# A nanobody against an Eikenella surface-adhesin protein E-like domain, one substitution at a time

The target is the surface-adhesin protein E-like domain-containing protein from Eikenella, and the binder is a nanobody of 116 residues. Both chains are numbered sequentially from their first residue.

Target sequence: MKKVLLGVLLVLAGMTANAERMDDRWVLIGNTTEGGGVIYYDSQTITNNTVWFKIRYTSRNLPHIRTGQKFNESIAQFAISCPTRQMAEVSRVFYLRGRTIASGSSQYLKYDPITPDTIGEIAYRVVCQETERQYF

Starting design: EVQLVESGGGLVQAGGSLRLFCAASGFTVGDYYMAWLRQAPGKRREWVALIEDNGWRVYADSVKDRFTISRDNAKNTVSLQMNSLKPEDTAIYFCARVVGYRYTLWGQGTQVTVSS

Every structure and every shift in binding described here was predicted by computation, and none has been confirmed by measurement.

## CDR2 and CDR3 over the target's strands and Arg66

The first variant carries two substitutions in the second binding loop, CDR2: p.Trp56His and p.Tyr59His. Its predicted affinity for the target decreases by a large margin, so the starting design remains the best design so far. In that design, Trp56 lies across a broad patch of the target: Glu89, Val90, Ser91, Arg92, Gly104, Ser105 and Ser106. Tyr59 pairs with the target's Ser103, backbone to backbone. The model cannot place either histidine reliably. A plausible reason for the drop is that histidine, smaller and more polar than tryptophan, covers less of the patch, but the two changes cannot be separated here.

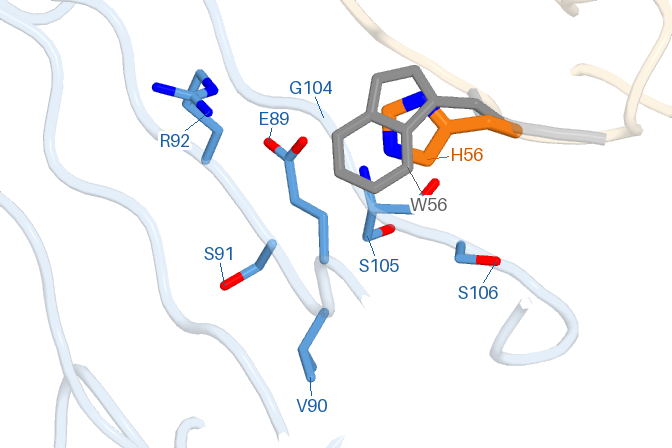
p.Trp56His laid onto the earlier design's pose, near the target's Glu89, Val90, Ser91, Arg92, Gly104, Ser105 and Ser106, with the old side chain in gray, the new one in orange and the target in blue. Each close-up shows one of several predicted models, with close polar atoms joined by dashes; the discussion ignores those that don't recur across predictions.

The next variant combines p.Tyr59Leu in CDR2 with p.Gly100Ala in CDR3. Set against the best design so far, it is predicted to be an equivalent binder of the target, and neither substitution is carried forward. Leu59 keeps the backbone pairing with the target's Ser103, which suggests that this contact depends little on the side chain. At position 100, the glycine's backbone hydrogen bond to the target's Arg66 disappears, as does a hydrogen bond between the binder's Arg57 and the target's Gln107. The contacts alone do not explain why these losses cost so little.

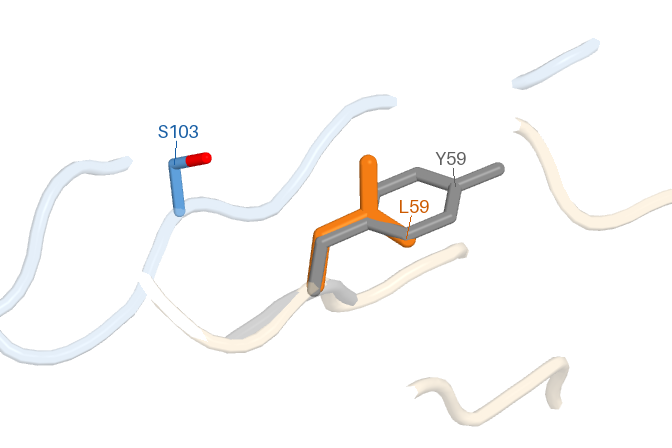
p.Tyr59Leu beside the target's Ser103.

Between those positions sits Val58, which takes a single substitution, p.Val58Lys. Due to this change, the interaction is predicted to be severely undermined, and the valine stays. Val58 is a compact, nonpolar residue resting against the target's Gly104. The lysine has no dependable modelled position. Its long, charged side chain probably suits this close, nonpolar contact poorly.

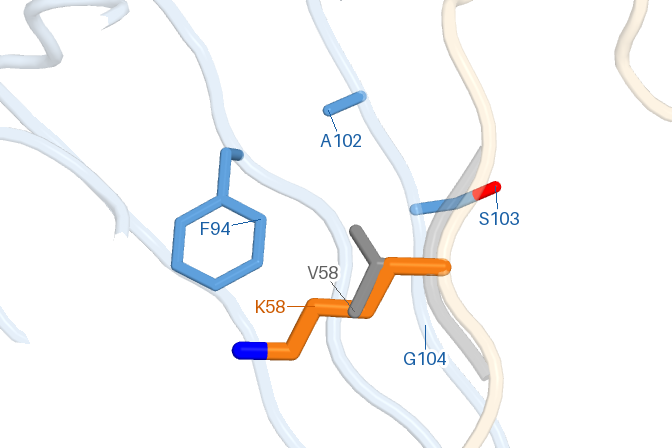
p.Val58Lys laid onto the earlier design's pose, near the target's Phe94, Ala102, Ser103 and Gly104.

CDR3 is now changed on its own, with p.Gly100Gln. Predicted binding affinity following this substitution turns out lower, a plain loss rather than a drastic one, and Gly100 is kept. The glycine's backbone hydrogen-bonds to the target's Arg66, whereas the glutamine's placement is uncertain. Because alanine was tolerated here alongside p.Tyr59Leu, the bulk of glutamine is a likelier problem than the mere presence of a side chain.

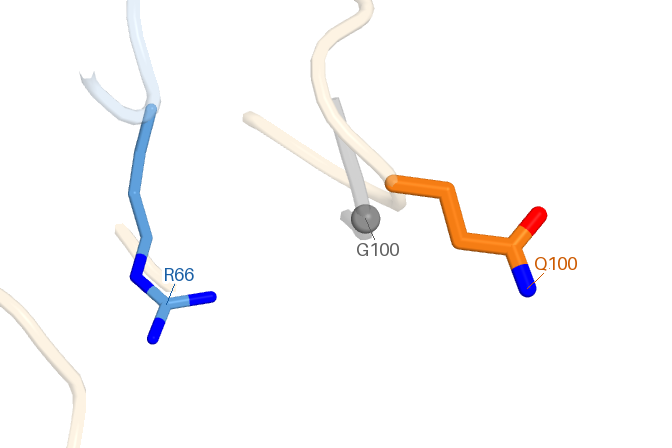
p.Gly100Gln near the target's Arg66.

## Along CDR2, with CDR3 alongside

Two CDR2 positions change together in the next variant, p.Leu50Tyr and p.Trp56Thr. The pair is predicted to leave the nanobody a much weaker binder, and neither is retained. Leu50 nestles against the target's Arg66 and Thr67, while Trp56 covers its wide patch further along. The model settles on no trustworthy position for either replacement. Threonine is far smaller than tryptophan and has no aromatic ring, so lost coverage is a reasonable suspicion, though the tyrosine may also contribute.

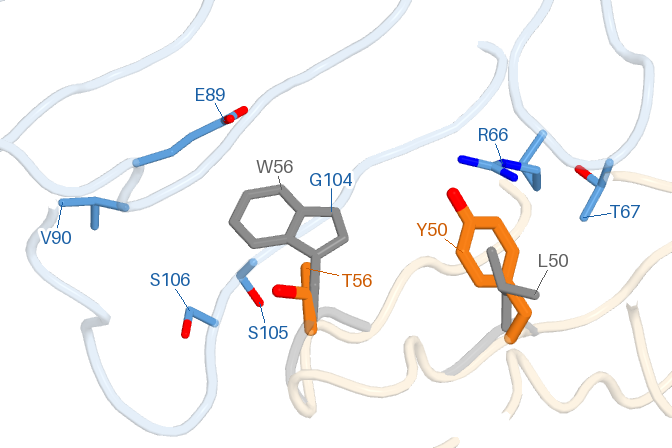
p.Leu50Tyr and p.Trp56Thr laid onto the earlier design's pose, near the target's Arg66, Thr67, Glu89, Val90, Gly104, Ser105 and Ser106.

Next come p.Arg57Lys in CDR2 and p.Tyr103Phe in CDR3. The variant's predicted affinity for the target decreases sharply, leaving the best design so far unchanged. Arg57 pairs through its backbone with the target's Ser105, and it both hydrogen-bonds to and lies against Gln107. Tyr103 only grazes the target's Thr67. Neither new residue is placed with certainty. Lysine keeps arginine's positive charge, so loss of charge cannot be the explanation, and the contacts offer no clear alternative.

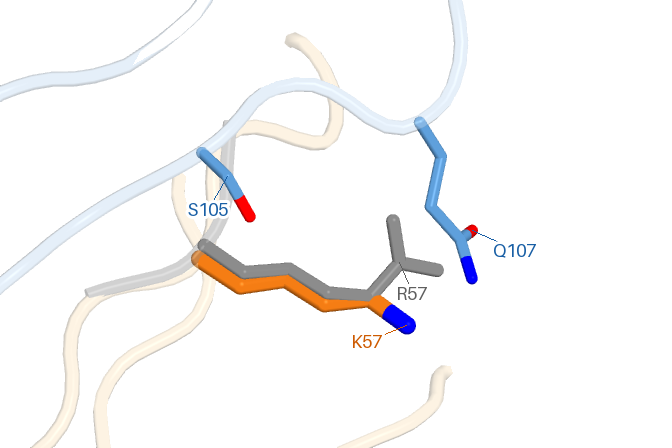
p.Arg57Lys near the target's Ser105 and Gln107.

The following variant joins p.Leu50Ile to p.Gly100Phe. Set against the best design so far, it is predicted to be a far weaker binder of the target, and both original residues stay. Leucine and isoleucine are similar in size and polarity, whereas glycine to phenylalanine is a drastic increase in bulk. That makes crowding around position 100, where the glycine's backbone meets the target's Arg66, the more natural suspect. It remains a suspicion, since neither new side chain has a reliable modelled position and neither was tested alone.

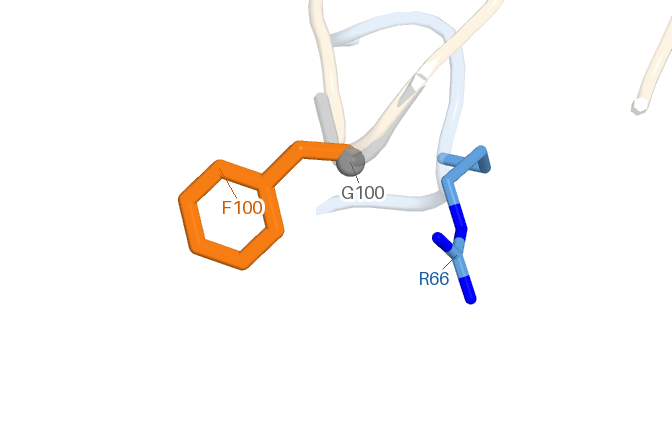
p.Gly100Phe laid onto the earlier design's pose, near the target's Arg66.

At the tip of CDR2, p.Gly55Leu is made alone. Due to this substitution, the interaction is predicted to be heavily undermined, and the glycine is kept. Gly55 makes only slight contact with the target's Ser105 and Gln107, so little direct contact is at stake. The leucine cannot be positioned with confidence. A bulky side chain may simply not fit where glycine has none.

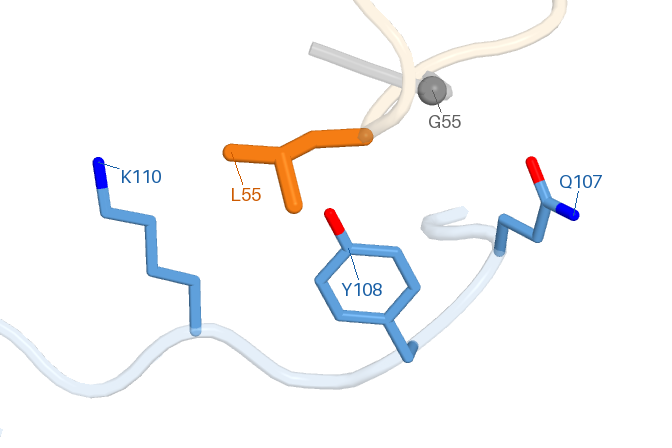
p.Gly55Leu near the target's Gln107, Tyr108 and Lys110.

Position 59 returns with p.Tyr59Asn, this time as a single substitution. Predicted binding affinity turns out essentially unchanged, and the tyrosine is retained. Asn59 preserves the backbone pairing with the target's Ser103, just as leucine did. Nearby, the binder's Arg57 loses its hydrogen bond to the target's Gln107, while the binder's Arg71 gains one to the same residue through its backbone. With both a nonpolar and a polar replacement tolerated, the side chain at 59 appears to matter less than the backbone beneath it.

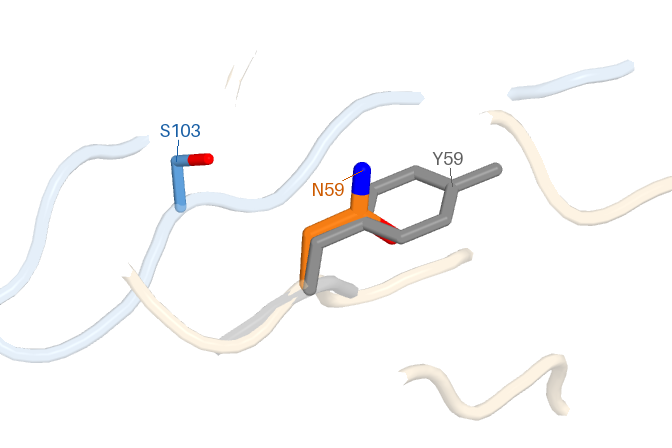
p.Tyr59Asn beside the target's Ser103.

## CDR1 and the surroundings of Arg66

The next variant pairs p.Tyr33Asp in CDR1 with p.Asn54Asp in CDR2. Together they are predicted to leave the nanobody a stronger binder, by a plain margin, and both are carried forward. Tyr33 had been resting on the target's Arg66; Asp33 forms a salt bridge with it instead. The binder's Glu52, already present, now forms a second salt bridge to the same arginine, while Leu50 gives up its contact there and keeps Thr67. Opposite charges meeting at Arg66 offer a sensible explanation. Residue 54 has no steady contact with the target before or after, so its share of the gain is unknown.

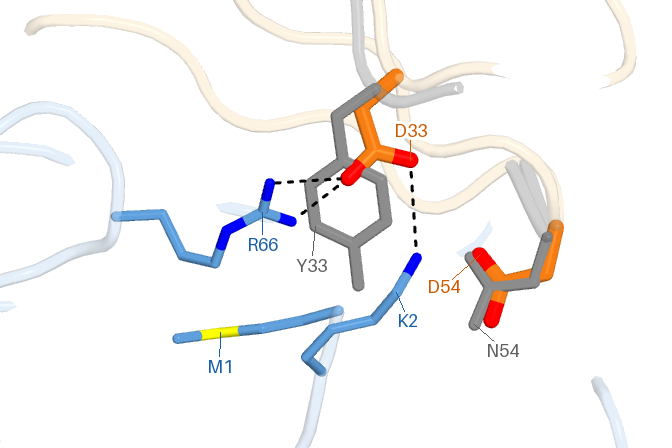
p.Tyr33Asp and p.Asn54Asp near the target's Met1, Lys2 and Arg66.

## Position 57 beside Ser105 and Gln107

On this new background comes p.Arg57Ile in CDR2. The variant's predicted affinity for the target increases, again plainly, and the isoleucine joins the two aspartates in the best design so far. Arg57 was pairing with the target's Ser105 through its backbone and lying against Gln107, and Ile57 does both as well. The contacts are therefore the same in kind. One inference is that an uncharged, nonpolar side chain sits more comfortably against Gln107 than a charged one.

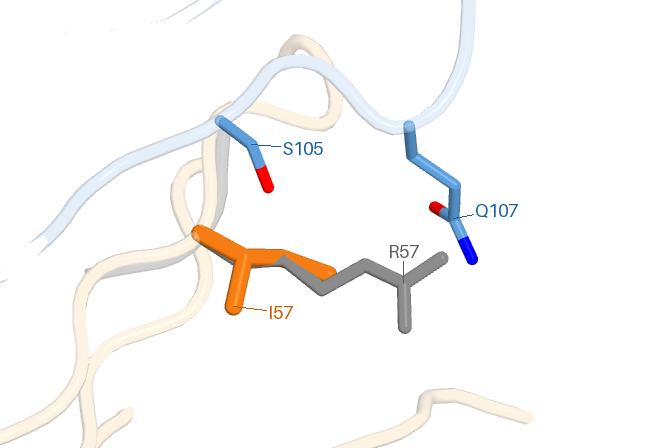
p.Arg57Ile near the target's Ser105 and Gln107.

Two neighbors then change together, p.Trp56Gln and p.Ile57Tyr. Set against the best design so far, the variant is predicted to be a much weaker binder of the target, so Trp56 and Ile57 stay. Neither new side chain has a dependable position in the model. Glutamine lacks tryptophan's large aromatic surface, which may leave the patch from Glu89 to Arg92 and Gly104 to Ser106 poorly covered. What tyrosine does at 57 cannot be judged from this pair.

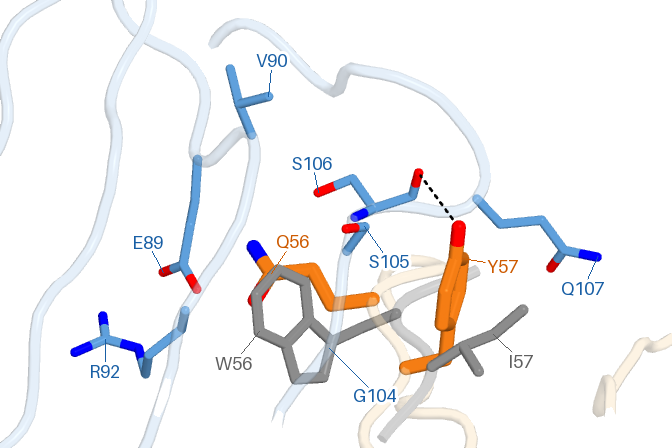
p.Trp56Gln and p.Ile57Tyr near the target's Glu89, Val90, Arg92, Gly104, Ser105, Ser106 and Gln107.

Position 57 changes once more in p.Ile57Asn, joined by p.Tyr103Trp in CDR3. Due to these substitutions, the interaction is predicted to be badly undermined, and neither is adopted. Asn57 keeps the backbone pairing with the target's Ser105 but no longer rests on Gln107. Trp103, by contrast, makes fuller contact with the target's Thr67 than tyrosine did. That added contact does not rescue the variant. The loss of nonpolar surface at 57 may contribute, but the size of the drop is not fully explained.

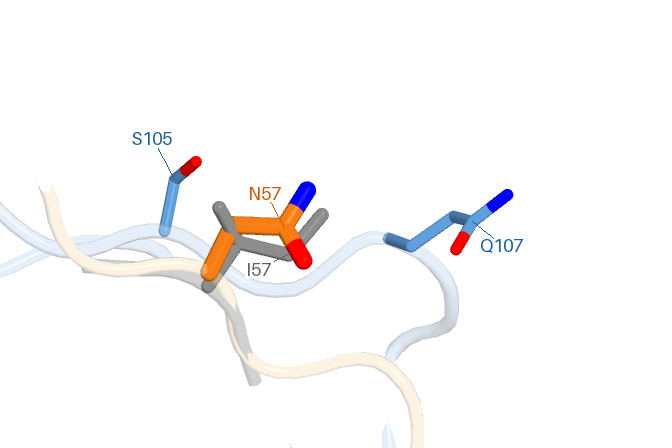
p.Ile57Asn near the target's Ser105 and Gln107.

## Trp56, Gly100 and the residues facing Arg66

The next variant brings together p.Trp56Pro in CDR2 and p.Gly100Asn in CDR3. Predicted binding affinity turns out far lower, and both original residues remain. The model gives no reliable position for either replacement. Proline is much smaller than tryptophan and not aromatic, so it probably cannot cover the same patch of the target. Asparagine also adds bulk where Gly100 meets the target's Arg66, and the two effects cannot be told apart.

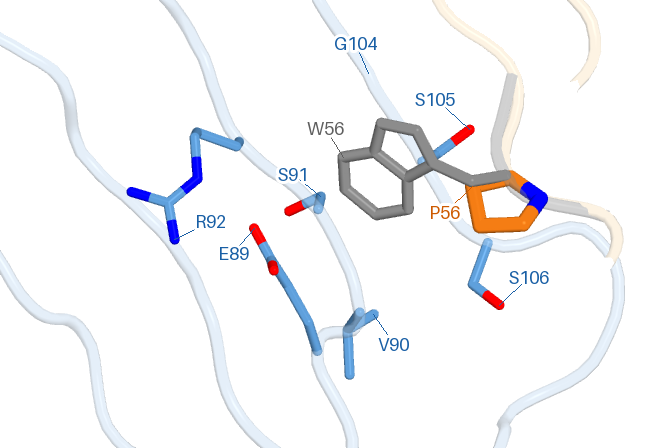
p.Trp56Pro laid onto the earlier design's pose, near the target's Glu89, Val90, Ser91, Arg92, Gly104, Ser105 and Ser106.

Two CDR2 residues near Arg66 change next: p.Leu50Glu and p.Glu52Ile. The pair is predicted to leave the nanobody a much weaker binder, and it is set aside. Glu50 forms a salt bridge with the target's Arg66, but Glu52's salt bridge to that residue is gone, and Ile52 merely brushes the target's Lys2. Leu50's contact with Thr67 is lost, and the binder's Trp47 no longer touches Gln69. In effect, the acidic group has moved rather than been added, at the apparent expense of nonpolar contact.

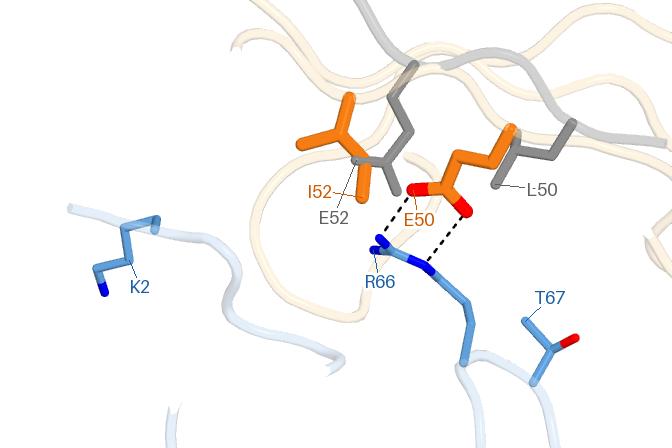
p.Leu50Glu and p.Glu52Ile near the target's Lys2, Arg66 and Thr67.

## CDR2 across the strand residues

A single substitution, p.Ile57His, follows. The variant's predicted affinity for the target decreases plainly, and Ile57 is kept. His57 retains the backbone pairing with the target's Ser105 and the contact with Gln107, adds a further hydrogen bond to Ser105, and lies against that serine too. The binder's Trp56 also reaches the target's Met1. More contacts, then, do not bring stronger predicted binding. Histidine's greater polarity may be a poorer match for this spot.

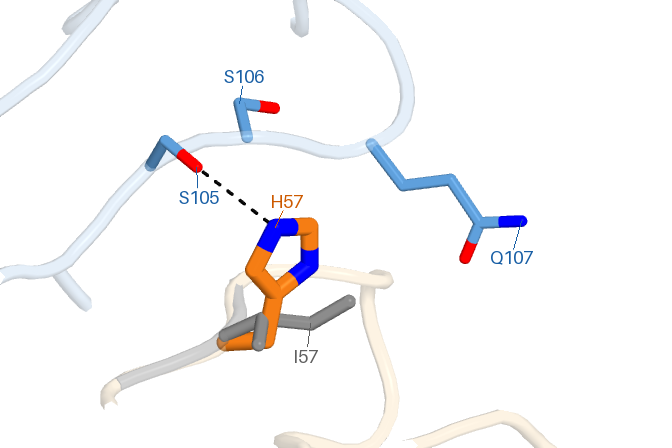
p.Ile57His near the target's Ser105, Ser106 and Gln107.

The next variant makes two conservative changes, p.Trp56Phe and p.Val58Ile. Set against the best design so far, it is predicted to be a weaker binder of the target, by a plain margin, and neither change is kept. Phe56 still covers Glu89, Ser91, Gly104, Ser105 and Ser106, but loses Val90 and Arg92. Ile58 stays against Gly104, and the binder's Lys64 gains a hydrogen bond to Ser103. Phenylalanine's smaller aromatic surface is a likely factor, though isoleucine's part is untested.

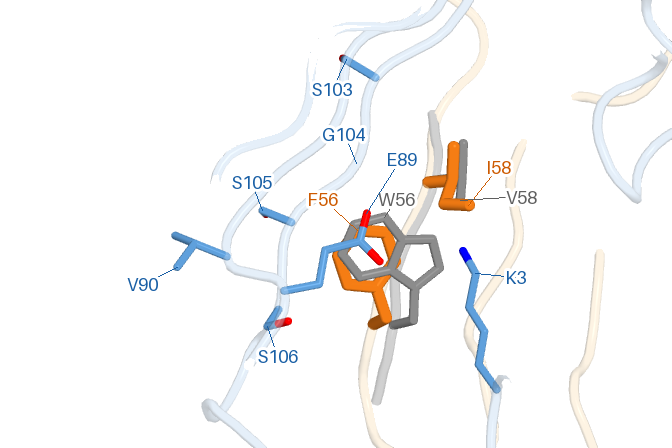
p.Trp56Phe and p.Val58Ile near the target's Lys3, Glu89, Val90, Ser103, Gly104, Ser105 and Ser106.

## The assembled interface

The best design overall is the starting nanobody with p.Tyr33Asp, p.Asn54Asp and p.Arg57Ile, and it is predicted to bind far more strongly than the start.

Final design: EVQLVESGGGLVQAGGSLRLFCAASGFTVGDYDMAWLRQAPGKRREWVALIEDDGWIVYADSVKDRFTISRDNAKNTVSLQMNSLKPEDTAIYFCARVVGYRYTLWGQGTQVTVSS

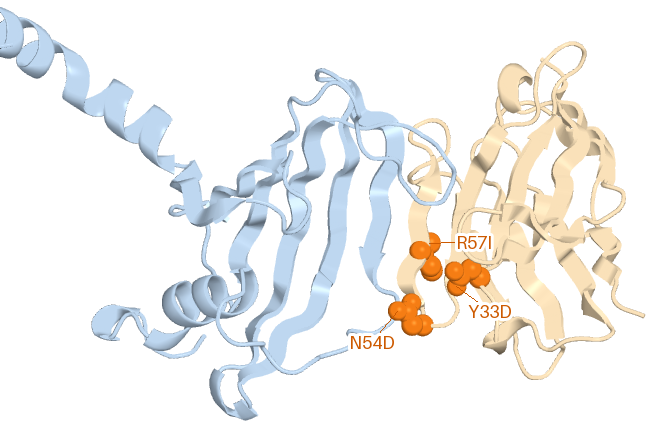
The whole final complex, with the target in pale blue, the binder in pale orange and the side chains that differ from the start as orange spheres.

## What this target wants from a binder

The predictions favor a large aromatic residue at position 56, ideally tryptophan, spread over the target's Glu89 to Arg92 and Gly104 to Ser106. Every smaller replacement coincides with a loss, and phenylalanine, the closest in character, with a milder one. Each was tested with a partner, so the pattern is strong but not isolated.

The target's Arg66 appears to call for acidic partners. Asp33 and Glu52 both fill that role in the final design, although Asp33 arrived with Asp54, whose contribution is unclear. Leu50 supplies nonpolar contact with Thr67; every change there came with another and fared badly, so its own importance is unsettled.

At position 57, beside Gln107, the predictions favor isoleucine over arginine and histidine in single substitutions. Asparagine, lysine and tyrosine also did poorly, but only in combinations. Position 58 favors a compact, nonpolar residue against Gly104, and lysine is best avoided. At 59, the backbone pairing with Ser103 seems to matter more than the side chain, since leucine and asparagine both preserved it without appreciable loss.

Finally, the predictions favor leaving room at the two glycines. Leucine at 55 is costly, as is glutamine at 100, where alanine was tolerated in the one pairing tried. Throughout, a new contact is worth little if it displaces a well-matched one.